The target is Suppressor of fused protein (SUFU) from Halomonas cupida, possibly a single domain of it: MEKNSIYSGLMSHVDTFWPSEKKEVFSWEKGGIKSILPDFRVLRISPGKQGEPWVYLTLGAWEVDNNLPFRQEFLIISPYESPRHIETLAMLSSYYSGTANLSTGSCVNIGREWLEGATCTHLLISLPYPYGPELENYNSSQISVKYRWLLPIHSSEKDFLDKYGLEELEKRFDKNEMDYLDPLRASVVIE

The starting design is a 63-residue minibinder: MTKREKAMEKVVDFFVDDSIQARESAGYNDYTEEELRETLRKQYNNQFKEDDLVVSFAEKFGL

In silico complex, binder last:
Amino acid sequence: MEKNSIYSGLMSHVDTFWPSEKKEVFSWEKGGIKSILPDFRVLRISPGKQGEPWVYLTLGAWEVDNNLPFRQEFLIISPYESPRHIETLAMLSSYYSGTANLSTGSCVNIGREWLEGATCTHLLISLPYPYGPELENYNSSQISVKYRWLLPIHSSEKDFLDKYGLEELEKRFDKNEMDYLDPLRASVVIE
Amino acid sequence: MTKREKAMEKVVDFFVDDSIQARESAGYNDYTEEELRETLRKQYNNQFKEDDLVVSFAEKFGL
């Protein structure tokens, strides 16, 4: 397994999906994430057209041995730019390397609102439905990587998830036409 | 200081530079380190509500 070719392949995968969009790389020279995942970085993709979201992706979470037949990278889809997403992806990747199970259907309390002034305080590990299985799946001769969407949800939605499961929560999202880009969106479970 | 409080300070110490670098790289620097540490302490207290979760997390990284 050759790290440089894997990183290059993942970057090419991202470029295929966002070929014209400005991409900025955020890396660490010291600190916690540097000592845990030395080559970890975050990509920030600026929207290509007015009204399109900002996208933040990890590049390096794949190095975590998760005991699955594929490795994982994570993304956040945001209505506007925020340094919180860079902080959150670094902390989440550190958490992932330590003791976290961050498979589809897992939920992480991030200890604060995902955006300043927003209301959701949890991230659901979800399939990247807005971009589909072509973004989700990267396969090469060396590695299989799946992209996971960190979907902001309310603590009430986390409670629903724990009680009824992912499929039932996703049905509620569909039924209510949940607007994942609205930082003030209401909980679909209302209580 | 409790076992949880000691672990919390170690976790904050370990990760504060991650937050500084993220914010400054994005052009945000309107805070003091003391303000940031307090923010992180509140954030991690909310994140690691169970007493032994923050201790376990710190131990995984040798803190």

Every structure and binding outcome here is computed, not measured.

In the binder's first helix, Asp18 hydrogen-bonds to the target's Trp28 and the backbone of Gly32 and Ile33; in its third, Lys60 touches target Thr99. Do the substitutions Asp18Ile and Lys60Arg damage binding?

They do; predicted binding suffers. Arg60 gains a hydrogen bond to target Gly98, but nonpolar Ile18 loses those to Gly32 and Ile33, the likely cost. The starting design remains the current lead.

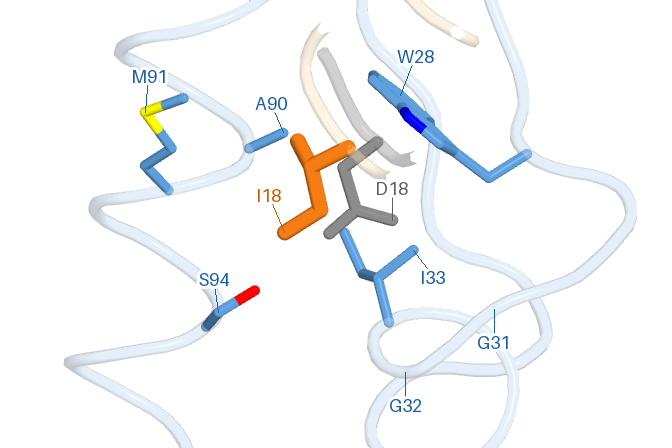
Asp18Ile near target Trp28, Gly32 and Ile33, with the old side chain gray, the new one orange and target residues blue. Each close-up shows one of several predicted models, with close polar atoms joined by dashes; the text follows the consensus of the predictions, so the two can differ.

Gln43, in the binder's second helix, contacts target Ile110, Gly111 and Arg112, while Phe57, in the third, rests on target Tyr95. With Gln43Leu and Phe57Met, is binding increased, decreased or unchanged?

Decreased, by prediction. Leu43 touches only target Met91, Met57 shifts to target Gly98, and binder Asn46 loses its hydrogen bonds. The new packing seems too sparse to compensate.

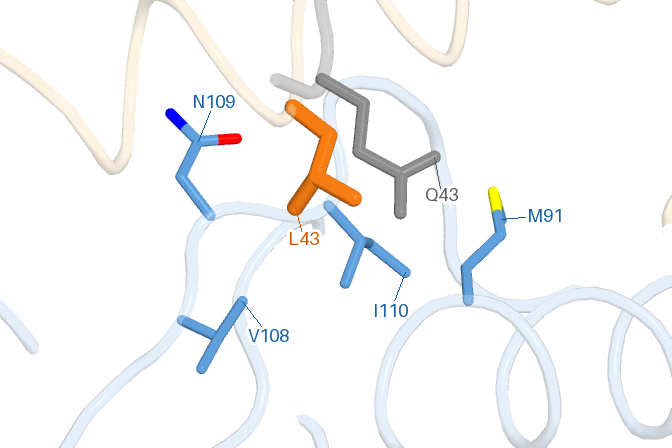
Gln43Leu near target Met91 and Ile110, with the old binder laid onto the new pose.

Binder Asp18 hydrogen-bonds to the target's Gly32 and Ile33, while the loop residue Glu50 has no steady contact. Does a candidate with Asp18Gln and Glu50Asp outperform the current lead?

No; predicted binding is on par. Gln18 keeps both bonds and adds one to target Ser94, while Asp50 makes no lasting contact. Hydrogen bonding at position 18 apparently matters more than charge.

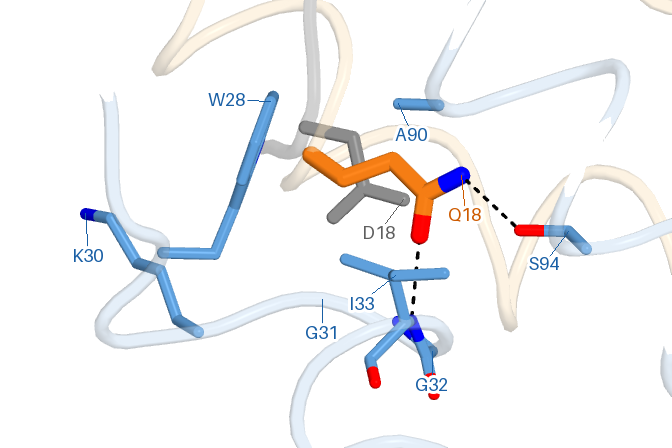
Asp18Gln beside target Gly32, Ile33 and Ser94.

In the binder's second helix, Lys42 grazes target Gly111 and Tyr44 grazes target Met91. Do Lys42Glu and Tyr44Ile damage binding?

They don't; predicted binding improves, and this candidate becomes the current lead. Glu42 still only brushes Gly111, and Ile44 only brushes target Tyr95, so their contacts do not explain the gain.

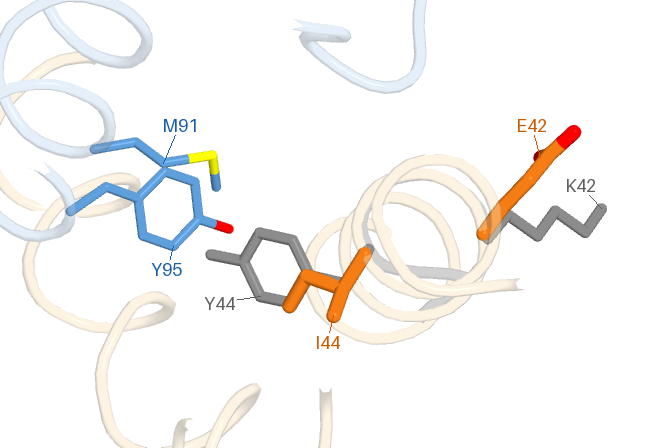
Tyr44Ile and Lys42Glu, with target Met91 and Tyr95.

Ala26, in the binder's first helix, touches target Phe26. Tyr28, in the following loop, hydrogen-bonds to target Glu81 and lies against Pro83. Do Ala26Val and Tyr28Phe increase binding, decrease it or leave it unchanged?

Predicted binding is essentially unchanged, so the current lead stays. Phe28 has no steady contact, while Val26 reaches both Phe26 and Pro83. Either the tyrosine contributes little or the valine offsets its loss.

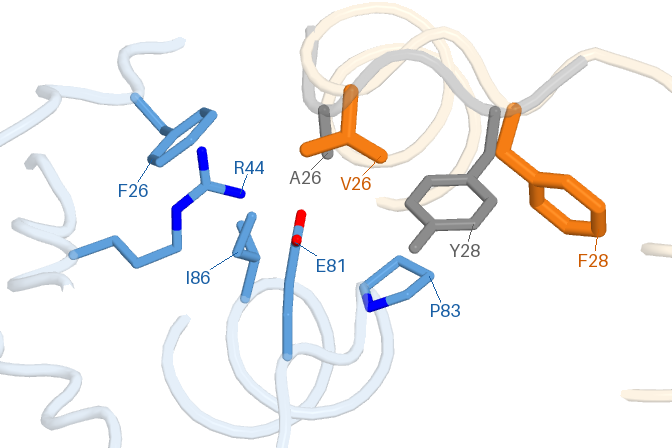
Ala26Val and Tyr28Phe near target Phe26, Glu81 and Pro83.

Binder Asp18 engages target Trp28, Gly32 and Ile33, and binder Tyr28 engages target Glu81 and Pro83. Does the candidate with Asp18Thr and Tyr28Leu outperform the current lead?

No; it is predicted to do far worse. Thr18 holds only Ile33, Leu28 touches only Pro83, and binder Phe14 loses its backbone bond to Gly32. Since losing Tyr28 was tolerated before, the broken network around position 18 is the likelier cause.

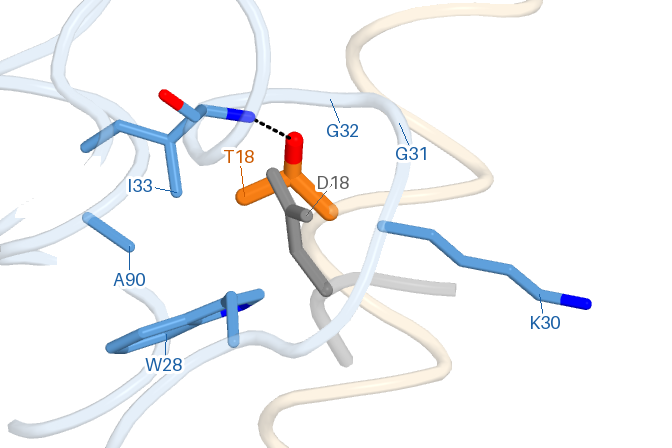
Asp18Thr near target Trp28, Gly32 and Ile33.

In the binder's first helix, Gln21 lies on target Trp28 and hydrogen-bonds to the backbone of Glu29 and Lys30. Arg23 touches target Pro83 and forms a salt bridge with Glu87, close to the like charges of Arg84 and Arg112. Do Gln21Ala and Arg23Lys damage binding?

They do; modelled binding suffers badly. Ala21 retains only the Trp28 contact, and Lys23 keeps the salt bridge but leaves Pro83. The lost hydrogen bonds probably matter, though neither substitution is tested alone.

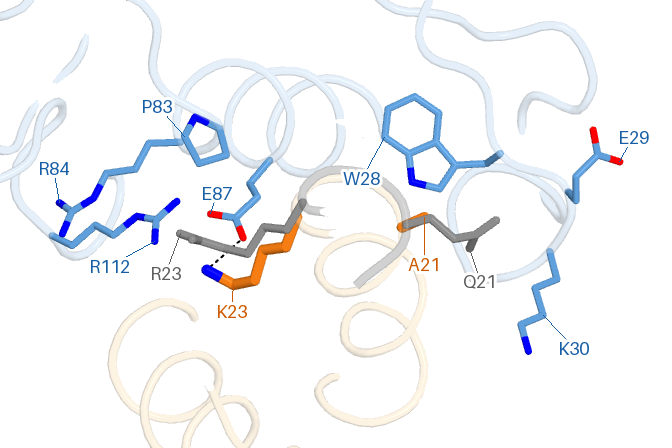
Arg23Lys and Gln21Ala, with target Trp28, Glu29, Lys30, Pro83 and Glu87.

Phe15, in the binder's first helix, nestles against target Met91, Ser94 and Tyr95, while Arg23 pairs with target Glu87. How do Phe15Gly and Arg23Leu affect binding?

Predicted binding is sharply decreased. Gly15 has no steady contact, and Leu23 touches target Pro83 and Glu87 without a salt bridge. Replacing a large ring with glycine likely leaves a gap and may loosen the helix.

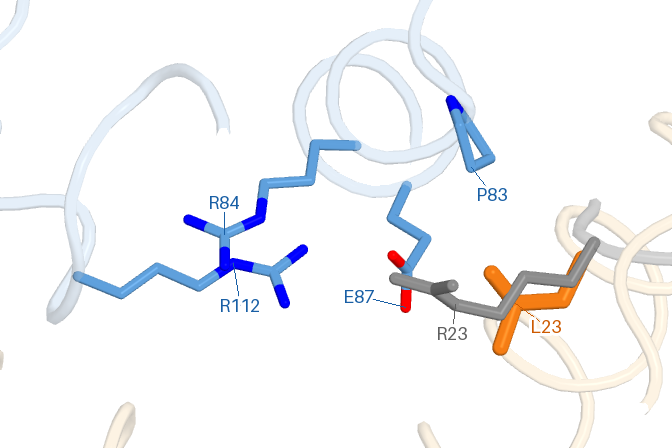
Arg23Leu among target Pro83, Arg84, Glu87 and Arg112.

Ser19, in the binder's first helix, hydrogen-bonds to target Glu87; Leu40, in the second, grazes target Met91. Does the candidate with Ser19Lys and Leu40Phe beat the current lead?

No; it underperforms in the prediction. Both new side chains press on Glu87, and Lys19 brings a positive charge near target Arg112. Repulsion or crowding could be responsible.

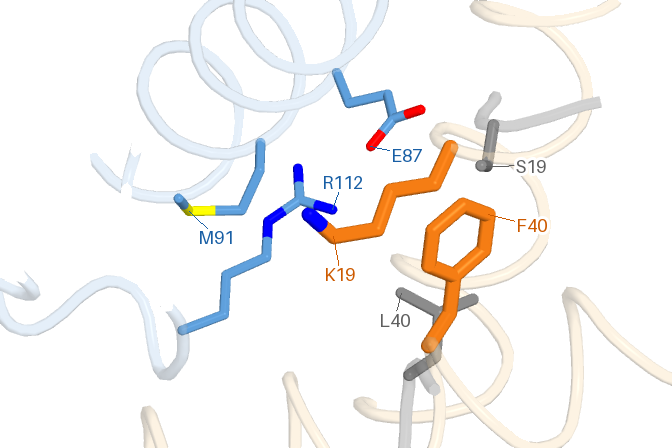
Ser19Lys and Leu40Phe around target Glu87, Met91 and Arg112.

Binder Gln21 bonds to the backbone of target Glu29 and Lys30, and Ile44 skims target Tyr95. Do Gln21Tyr and Ile44Asp damage binding?

They do; expected binding falls. Tyr21 trades those bonds for one to target Ser27 and packing on Phe26 through Trp28. Asp44 still only skims Tyr95. As with alanine at 21, losing the grip on the Glu29–Lys30 loop is a plausible cause.

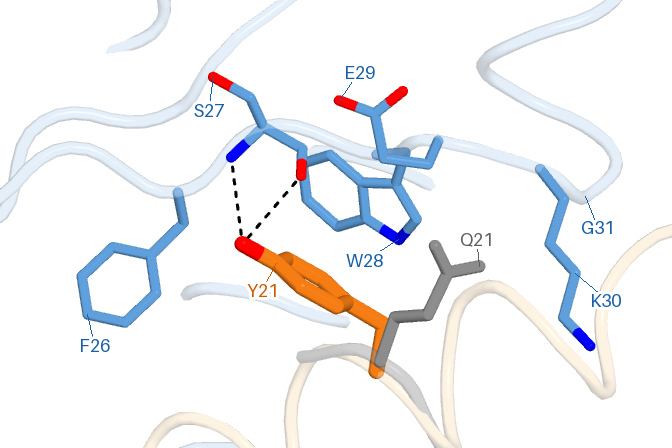
Gln21Tyr along the target stretch from Phe26 to Gly31.

Binder Arg23 pairs with target Glu87 near Arg84 and Arg112. Binder Gln43 bonds to target Ile110 and touches Met91, Gly111 and Arg112. With Arg23Tyr and Gln43Phe, is binding increased, decreased or unchanged?

Increased, by prediction, making this candidate the current lead. Tyr23 lies on target Pro83 and Glu87, giving up the salt bridge but also the like-charge encounters. Phe43 spans target Met91, Tyr95, Val108 and Ile110, a largely hydrophobic patch where leucine reached only Met91. Either change, or both, may account for the gain.

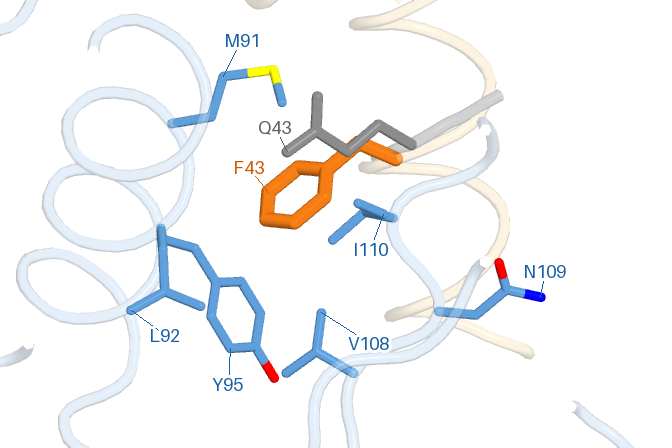
Gln43Phe near target Met91, Tyr95, Val108 and Ile110, with the old binder laid onto the new pose.

Binder Ile44 now has no steady target contact, nor does Val54 in the third helix. Does the candidate with Ile44Tyr and Val54Leu outperform the current lead?

Yes; it is predicted to bind better and takes over as the current lead. The restored Tyr44 settles against target Tyr95, while Leu54 stays off the target. Aromatic packing may help here, but tyrosine's earlier removal also accompanied a gain, so context or Leu54 could matter.

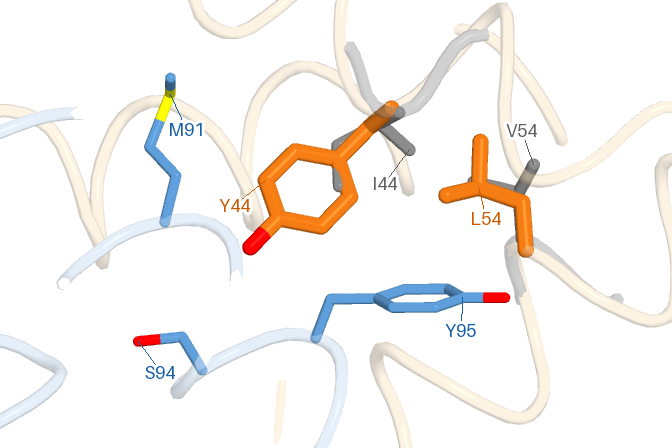
Ile44Tyr and Val54Leu, with target Met91, Ser94 and Tyr95.

Ala22, in the binder's first helix, touches target Ile86 and Glu87, and binder Leu40 now rests on target Met91. Do Ala22Val and Leu40Val damage binding?

They don't; predicted binding is stable, and the current lead is kept. Val22 adds contacts with target Trp28 and Pro83, while the shorter Val40 nearly loses Met91. The effects may cancel.

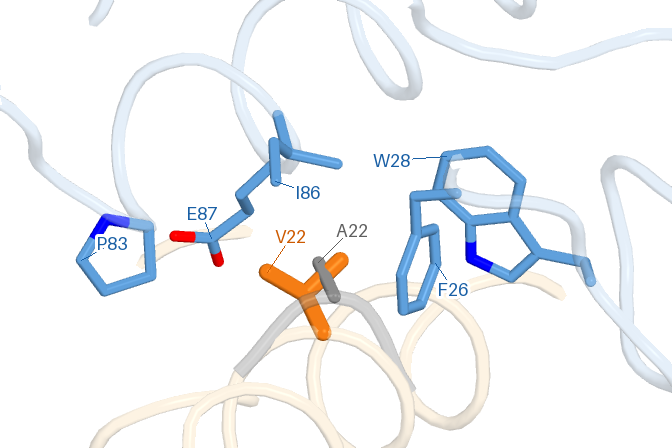
Ala22Val near target Trp28, Pro83, Ile86 and Glu87.

Neither Val11 in the binder's first helix nor Glu35 in its second touches the target steadily. What do Val11Leu and Glu35Asp do to binding?

It is about unchanged in the prediction, and neither is carried forward. Both new residues also lack steady contacts, which probably explains why these conservative substitutions matter little.

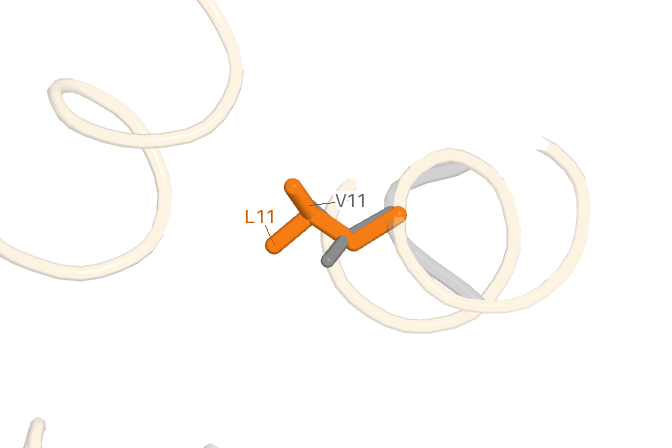
Val11Leu, with no target residue close enough to draw.

Binder Ser19 hydrogen-bonds to target Glu87, and binder Tyr28 to target Glu81. Does the candidate with Ser19Pro and Tyr28His outperform the current lead?

No; predicted performance is on par, so the current lead stands. His28 preserves the Glu81 bond and the contact with target Pro83. Pro19 touches Glu87 without bonding to it, suggesting that the serine's hydrogen bond is dispensable.

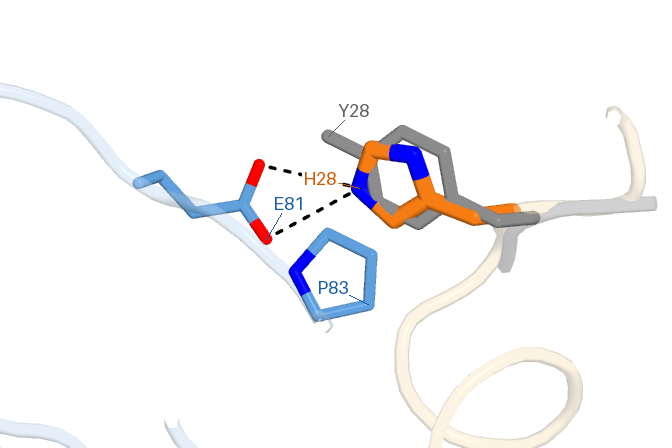
Tyr28His beside target Glu81 and Pro83.

The best design carries Arg23Tyr, Lys42Glu, Gln43Phe and Val54Leu, and is predicted to bind far better than the start, with a confidently modelled interface: MTKREKAMEKVVDFFVDDSIQAYESAGYNDYTEEELRETLREFYNNQFKEDDLLVSFAEKFGL

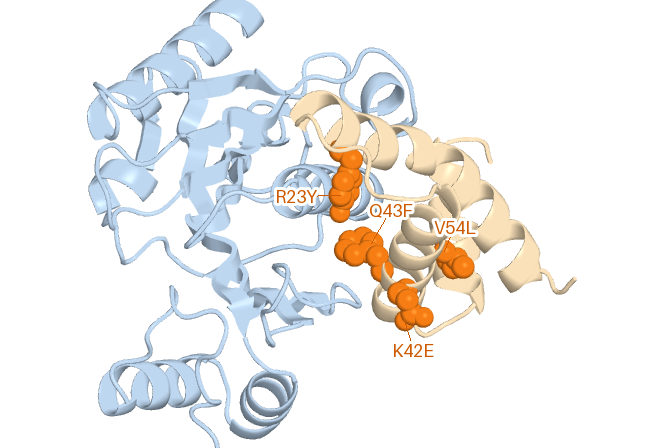
The final complex, with the target pale blue, the binder pale orange and side chains that differ from the start as orange spheres.

Because the substitutions come in pairs, individual preferences remain inferences. Along the target's Trp28–Ile33 stretch, the predictions favor side chains that hydrogen-bond to its backbone: Asp or Gln at binder position 18, and Gln at 21. Elsewhere they favor aromatic packing: binder Phe15 against target Ile36 and Ser94, Tyr23 on target Pro83 and Glu87, and Phe43 across target Met91, Tyr95, Val108 and Ile110. Binder Tyr44, Phe48 and Phe57 also gather on target Tyr95, while positions 22 and 28 tolerate some variation.

The predictions disfavor candidates with Ile or Thr at binder position 18, Ala or Tyr at 21, Gly at 15, a lysine at 19 near target Arg112, or Leu at 43 paired with Met at 57.